User: The target is the extradiol ring-cleavage dioxygenase LigAB LigA subunit domain-containing protein.

Target sequence: MDEKKPILRLYFAKIKEEYYNLSEEEKQAFMGKDRKQMDELGMKLLMTIDCRWSSEEWDFIGIEEWPDIEALEKRAKFEKEELEAFRYVKSKTYLGTGTRGIGEYGKE

Starting minibinder sequence: SEEEKKEKERLTKEIESKIDESLKEAEDEEAIEAFKEKREELKEIVEADDEDSLEKLKKLLNSVESLIIYEAAFEKFFNKR

Here is the predicted structure of the unmutated complex.
């Protein structure tokens, strides 16, 4: 693995009914916490894929770039302890590094 | 250096353009406020012109691009009402 290769995370999400049952104020608090952390950990959100038209299991897939494992560990703790994301979003994640792609992705 | 100055100027214009475009399309008050905060951060970086301002501009561009995608996802998936 080349030095300083960023880590890519695929974040599959299905928004739970519990999220939609929150008040508007609670929804904004949830998203506000999430928005604030984006900048702090150096994550870059590359794309969101709307998969509702082709999948019954997932609403969307987020494609994320993370600087290192330490940032991802902090994110995992934040998702669990501050967002309590498990209450509001069903998720599955995959982590990896690029092999070969277009532009800046997948450099070896 | 002259190359560094040109890059700072390019990043500043790109960040301004992305923020301005997003503000023209934004309808959600919290999204509008978030982009306005990025605009103020840009002004502070440019005015300070510190030795690390180039790195700060690169980070701010990433932050603005991520915010654009984030707010679009919020509107589509989380703000379904």
């Amino acid at each position: 693995m080349d030095e300083k290769k960023p880590i890519l995370r695929l974040y599959f999400a299905k928004i739970k009914e519990e999220y939609y049952n929150l008040s508007e104020e609670e929804k904004q608090a949830f998203m506000g916490k999430d928005r604030k952390q984006m900048d702090e950990l150096g994550m870059k959100l590359l794309m969101t894929i709307d998969c509702r038209w082709s999948s019954e299991e997932w609403d969307f897939i987020g494609i994320e770039e993370w600087p290192d494992i330490e940032a991802l560990e902090k994110r995992a703790k934040f998702e669990k302890e501050e967002l309590e994301a498990f209450r509001y979003v069903k998720s599955k994640t995959y982590l990896g590094t690029g092999t070969r792609g277009i532009g800046e992705y997948g450099k070896e | 250096s002259e190359e560094e100055k040109k890059e700072k100027e390019r990043l500043t214009k790109e960040i301004e353009s992305k923020i301005d475009e997003s503000l023209k399309e934004a309808e959600d008050e919290e999204a509008i406020e978030a982009f306005k905060e990025k605009r103020e951060e840009l002004k502070e970086i440019v005015e300070a012109d510190d030795e690390d301002s180039l790195e700060k501009l690169k980070k701010l561009l990433n932050s603005v691009e991520s915010l654009i995608i984030y707010e679009a996802a919020f509107e589509k998936f989380f703000n379904k009402r």

Advisor: All structures and binding outcomes here are predictions, with no measured affinities behind them.

User: Is the binder predicted to be worse after D28N?

Advisor: No, it is predicted to bind better. The binder's loop residue D28 has no lasting contact, whereas the neutral amide of N28 hydrogen bonds to target Q28, which plausibly explains the gain. This mutant becomes the template.

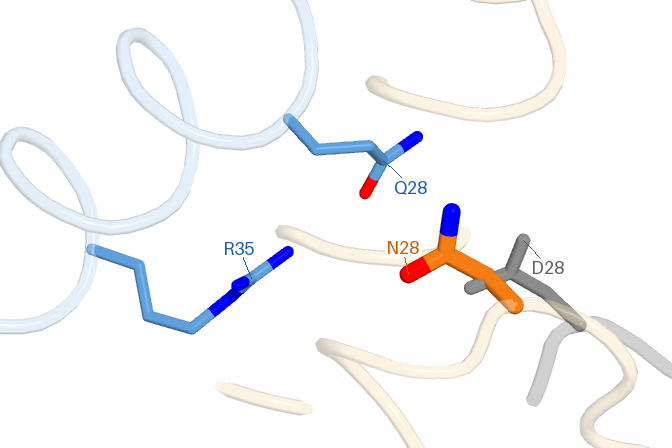
D28N near target Q28 and R35, with the old side chain gray, the new one orange and target residues blue. Throughout, dashed lines are the polar contacts of just the one model drawn; a bond that most other predictions lack is treated as absent in the text.

User: What happens to binding with E71Y, F78L and R81Y?

Advisor: Predicted binding decreases, so the template stays. In helix 3, Y71 trades a salt bridge to target R35 for a hydrogen bond and packing. The smaller L78 keeps target Y19 and M31 but loses I15 and F60. Loop residue 81 gives up its salt bridge to target E17 and its packing on Y20. Any of these could contribute.

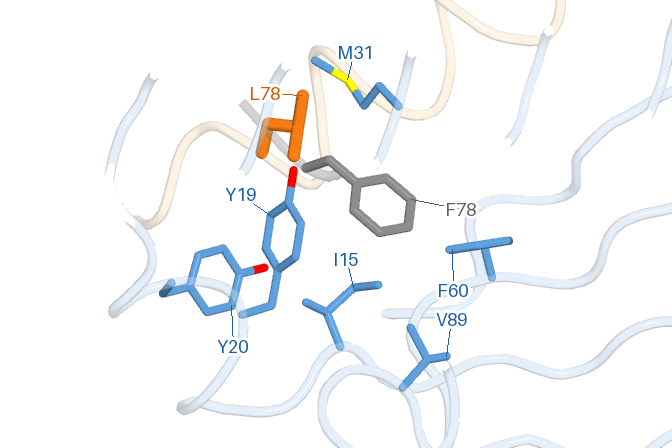
F78L with target I15, Y19, M31 and F60.

User: Would Y70W, K76R and F77M give me a better binder?

Advisor: No, a worse one is predicted. All lie in helix 3. W70 loses tyrosine's hydrogen bond to the target M31 backbone, R76 exchanges a salt bridge with target D50 for a backbone hydrogen bond with R52, and M77 no longer reaches target D59. Their effects cannot be separated, and none is kept.

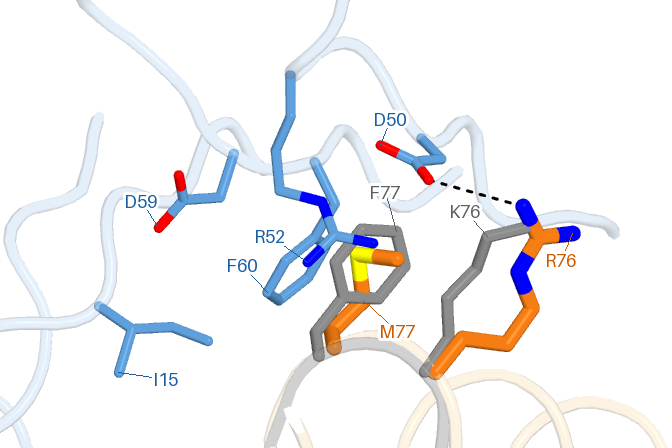
F77M and K76R with target D50, R52, D59 and F60.

User: Does the S63R, F74W mutant lose affinity?

Advisor: No, it gains predicted affinity and becomes the template. In helix 3, R63 turns serine's hydrogen bond with target D39 into a salt bridge, while W74 packs a larger ring against the same target M31. Either charge pairing or added hydrophobic surface could be responsible.

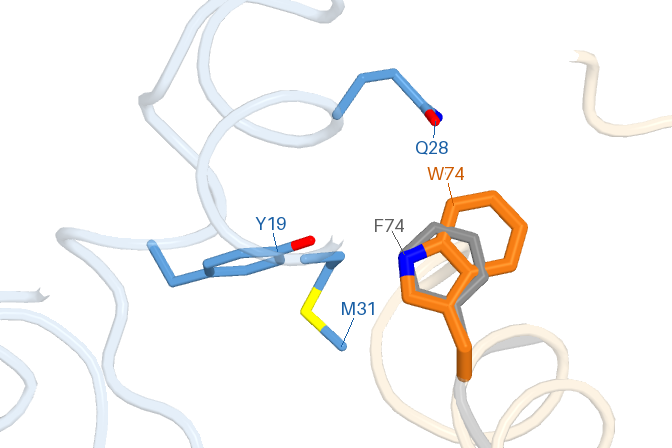
F74W with target Y19, Q28 and M31.

User: Is the binder worse after N62E, S66F and Y70K?

Advisor: Yes, it is predicted to bind far worse, with no reliable placement on the target. In the template, N62 hydrogen bonds to target K44, S66 to the L45 backbone, and Y70 to D34 while packing on M31, R35 and M38. Phenylalanine cannot replace serine's hydroxyl, and lysine would bring positive charge near target R35, but these explanations are inferences.

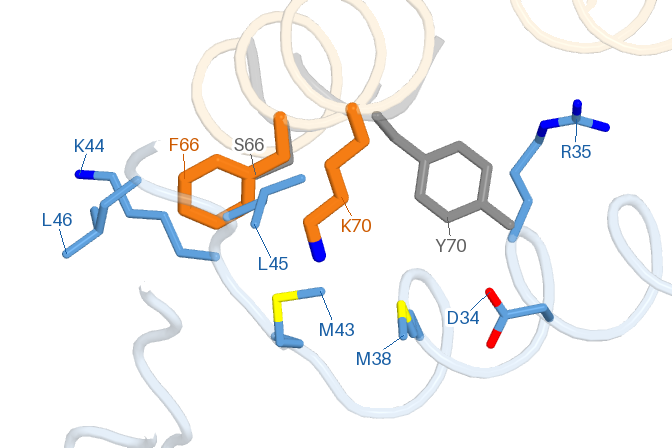
Y70K and S66F laid onto the earlier pose, with target D34, R35, M38 and L45.

User: If I introduce F77W, what happens to binding?

Advisor: Predicted binding decreases. F77 packs on target D50, R52, D59 and F60. Tryptophan keeps these, adds T48 and I49, and hydrogen bonds to the D59 backbone, but binder A73 loses target T48. The larger ring may crowd its neighbor, though the contacts alone do not explain the decline.

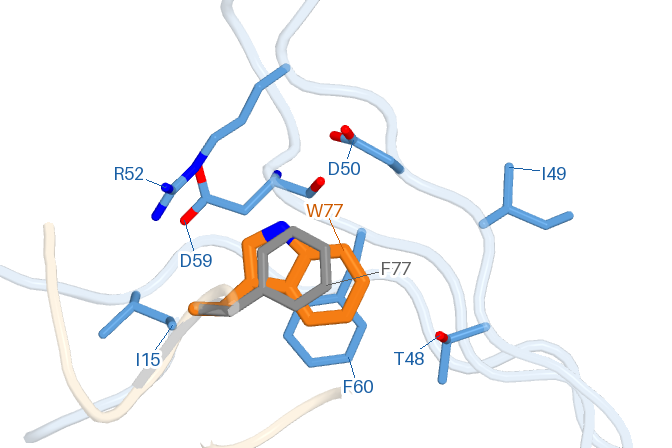
F77W with target T48, I49, D50, D59 and F60.

User: Would ordering S66T with K76Q give me a better binder?

Advisor: No, the prediction is a worse binder. T66 retains serine's contacts with target L45, but neutral Q76 reduces the salt bridge with target D50 to a hydrogen bond. Binder N62 and I69 also lose packing on target K44 and L46, respectively. The missing charge or threonine's extra methyl could be the cause.

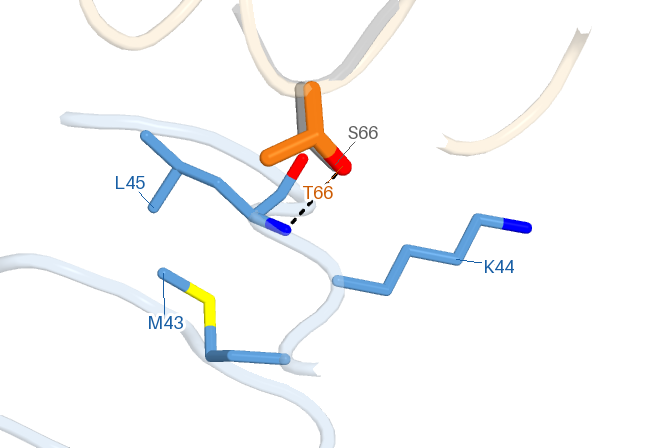
S66T with target M43, K44 and L45.

User: Does the A26S, I69V, E71S mutant lose affinity?

Advisor: No, predicted affinity rises, and this becomes the template. Loop position 26 makes no stable contact either way. V69 keeps target L45 and M47 but drops L46, and S71 gives up the salt bridge with target R35. Meanwhile, binder N28 loses its hydrogen bond, and E30 in helix 2 gains a backbone hydrogen bond to target Q28 and packing on M31 and G32. That resettling may help, but no single substitution can be credited.

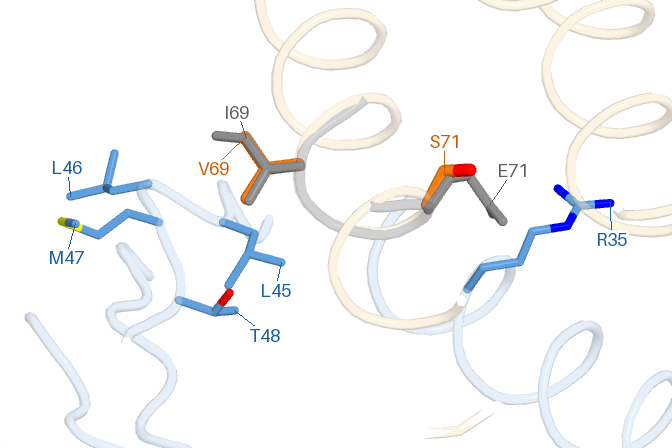
I69V and E71S with target R35, L45, L46 and M47.

User: Is the binder worse after S66V, L67I and N79Y?

Advisor: Yes, far worse in the prediction, with no trustworthy bound structure. In the template's helix 3, S66 hydrogen bonds to the target L45 backbone, L67 grazes target R35, and N79 has no regular partner. Valine removes the hydroxyl, and both it and isoleucine branch close to the backbone, which may strain the helix.

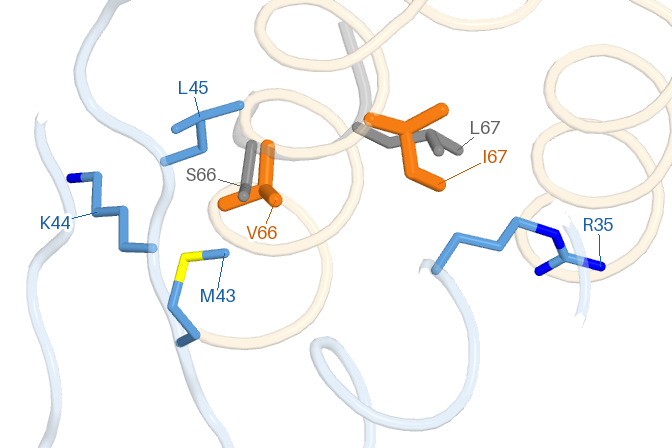
S66V and L67I laid onto the earlier pose, with target R35, K44 and L45.

User: What happens to binding with R63S, V69I and E75I?

Advisor: Predicted binding falls sharply. S63 returns to a hydrogen bond with target D39 in place of the salt bridge, I69 packs on target L45 and M47 as valine does, and position 75 stays out of contact. Binder E30 also loses packing on target R35. The lost charge pair is a plausible cause, but is not isolated.

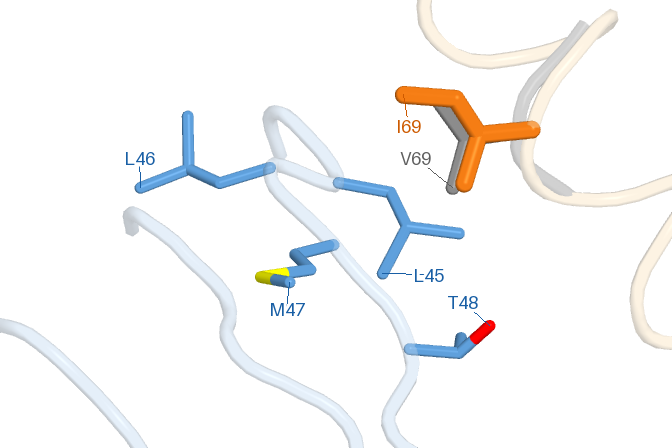
V69I with target L45, L46, M47 and T48.

User: Would E65R with F77Y give me a better binder?

Advisor: No, a far worse one is predicted, and its position on the target is uncertain. E65 in helix 3 only brushes target K44, which could repel an arginine. Tyrosine adds a hydroxyl to the ring packed against target D59 and F60, where room may be limited.

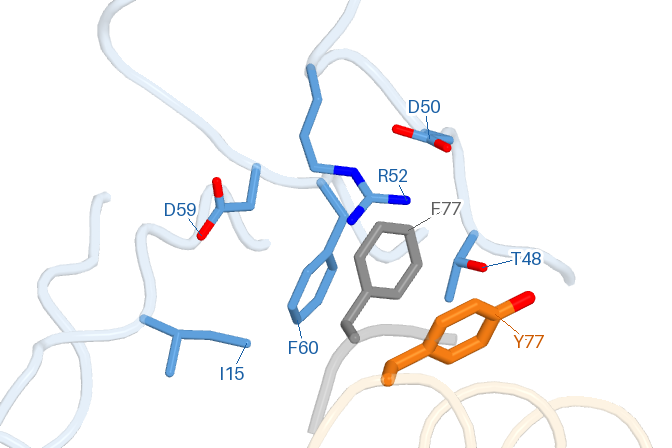
F77Y laid onto the earlier pose, with target D50, R52, D59 and F60.

User: Does the N28Q, W74Y mutant lose affinity?

Advisor: Yes, much of the predicted affinity is lost. In this template W74 packs on target Y19, F30 and M31, whereas Y74 reaches only M31, suggesting that the patch suits the broader ring. Binder position 28 loses its faint contacts, and E30 loses its hydrogen bond to target Q28 and packing on M31 and R35.

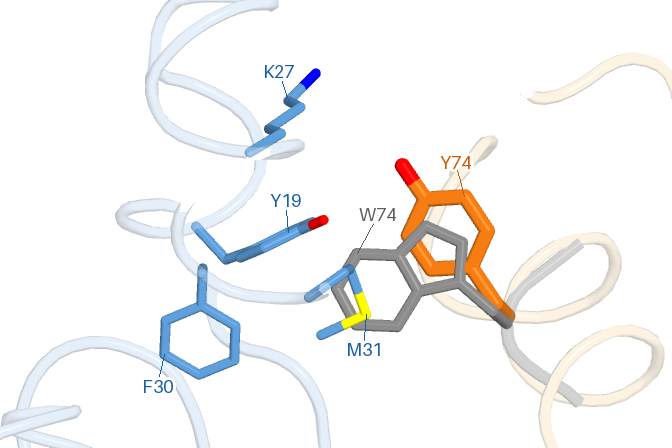
W74Y with target Y19, F30 and M31.

User: Is the binder worse after L67I alone?

Advisor: Yes, it is predicted to bind far worse. I67 packs on target R35, which leucine only skims, yet binder E37 loses its salt bridge to that arginine. Isoleucine may disturb R35 or the binder's own helix, though the contacts hardly account for so large a drop. This substitution could also explain much of the earlier triple mutant's decline.

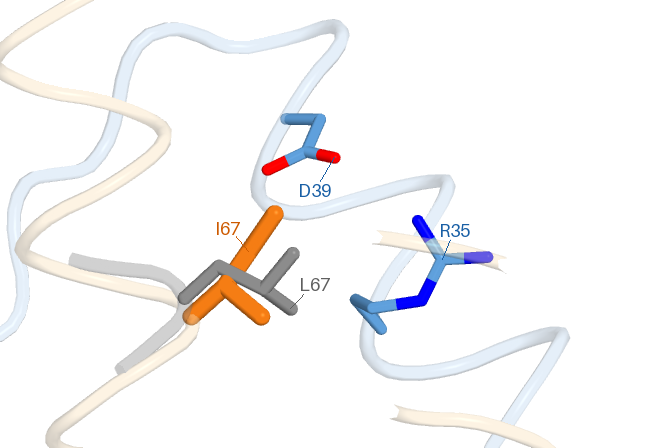
L67I with target R35 and D39.

User: If I introduce E65Y and R81V, what happens?

Advisor: Predicted binding drops steeply, leaving no dependable model of the complex. Tyrosine removes a negative charge near target K44, and valine is too short and nonpolar to reproduce R81's salt bridge with target E17. Either may matter.

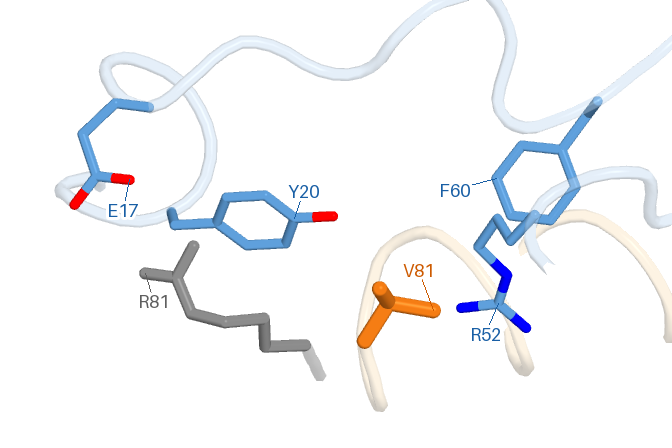
R81V with target E17, Y20, R52 and F60.

User: Would ordering R81L give me a better binder?

Advisor: No, a far worse one is expected. L81 loses both the salt bridge to target E17 and the packing on Y20. Binder K80 takes up contact with target Y20, apparently without compensating. This lone substitution suggests that the terminal arginine is an important anchor.

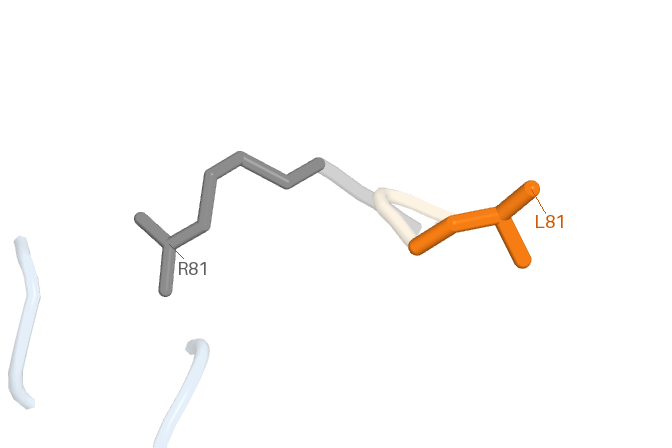
R81L with the old binder laid onto the new pose and no target residue near enough to draw.

User: Does N28Q by itself lose affinity?

Advisor: Yes, predicted affinity is lost. Binder N28 lightly touches target Q28 and M31, and the longer glutamine grazes only M31, a difference too small to explain much. The decline is milder than with W74Y included, suggesting that replacing the tryptophan carries its own cost.

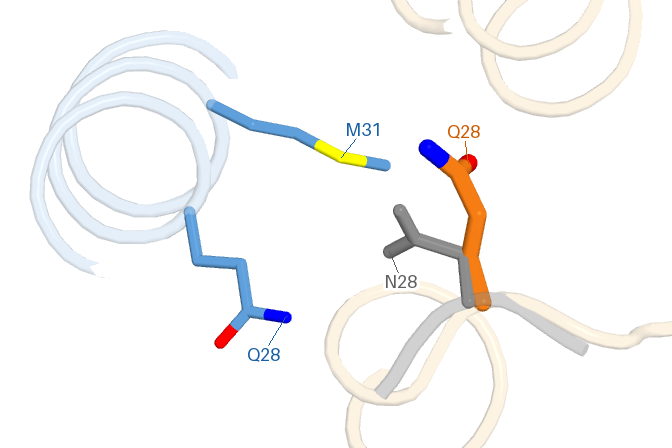
Binder substitution N28Q with target Q28 and M31.

User: Is the binder worse after E30K, A73S and F78R?

Advisor: Yes, it is predicted to be far worse, with no convincing bound arrangement. In the template, E30 forms a salt bridge with target R35, A73 packs on T48, and F78 rests on I15, Y19, F60 and V89. Reversing the first charge and putting polar groups on both packing sites could each hurt.

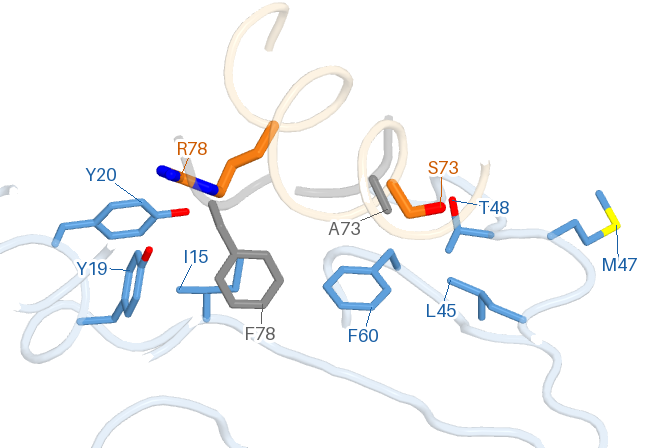
F78R and A73S laid onto the earlier pose, with target I15, Y19, T48 and F60.

User: What happens to binding with E30Y, E37A and R81F?

Advisor: Predicted binding decreases greatly, and the binder cannot be placed with confidence. The substitutions remove the charges that pair helix 2 with target R35 and the terminal arginine with target E17. Since R81L alone is so costly, the glutamates' share is unclear.

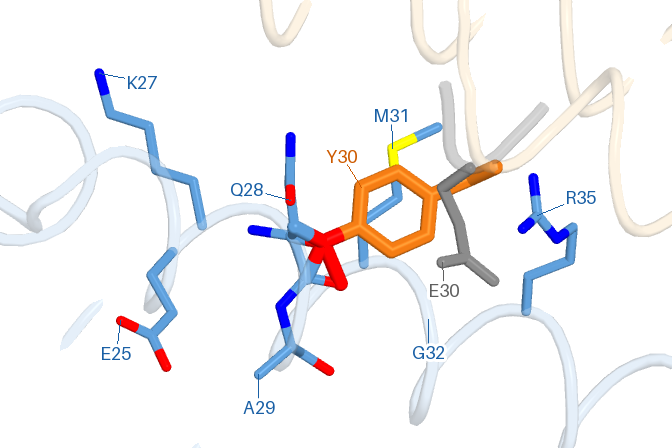
E30Y with target Q28, M31, G32 and R35.

User: Would E29S give me a better binder?

Advisor: No, a worse one is predicted. E29 in helix 2 hardly contacts target Q28, while S29 hydrogen bonds to it, so the contacts do not explain the loss. Serine's weaker tendency to form helices is one possibility. The template stays.

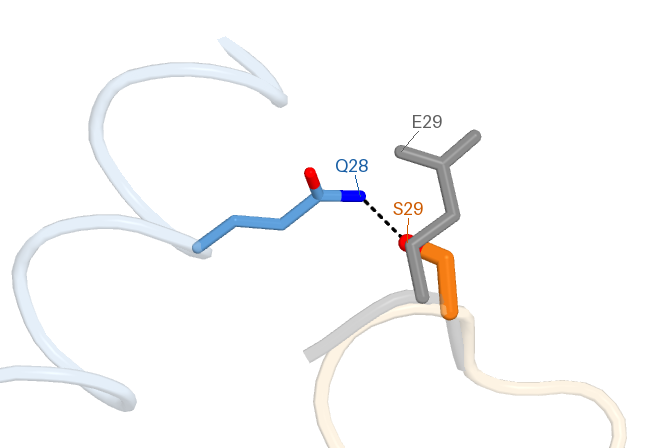
E29S with target Q28.

User: Which design is best overall, and what does this target want?

Advisor: The best carries A26S, D28N, S63R, I69V, E71S and F74W, and is predicted to bind far better than the start.

Final sequence: SEEEKKEKERLTKEIESKIDESLKESENEEAIEAFKEKREELKEIVEADDEDSLEKLKKLLNRVESLIVYSAAWEKFFNKR

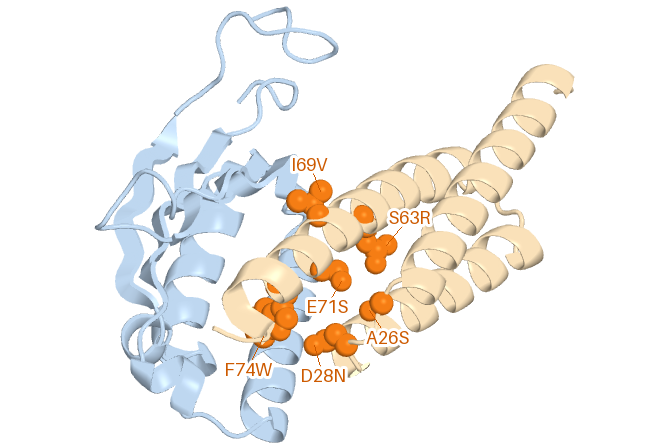
The final complex, with the target pale blue, the binder pale orange and side chains that differ from the start as orange spheres.

The predictions favor an aromatic face on binder helix 3: Y70 against target M31, D34 and M38, W74 over Y19, F30 and M31, F77 beside D59 and F60, and F78 on I15, Y19, F60 and V89. Smaller binder residues line the target's strand, with S66 hydrogen bonding to L45, V69 packing on L45 and M47, and A73 on T48.

Around this face, they favor complementary charges: binder R81 for target E17, R63 for D39, K76 for D50, and E30 and E37 for R35. Single substitutions directly support N28, E29, L67, F77 and R81, while the other preferences rest on grouped changes and contacts.

The predictions disfavor a hydrophobic residue at binder position 81, isoleucine at 67, tryptophan at 77, glutamine at 28 and serine at 29. Extra contacts alone are a poor guide, since F77W, L67I and E29S each add some and still lower predicted binding.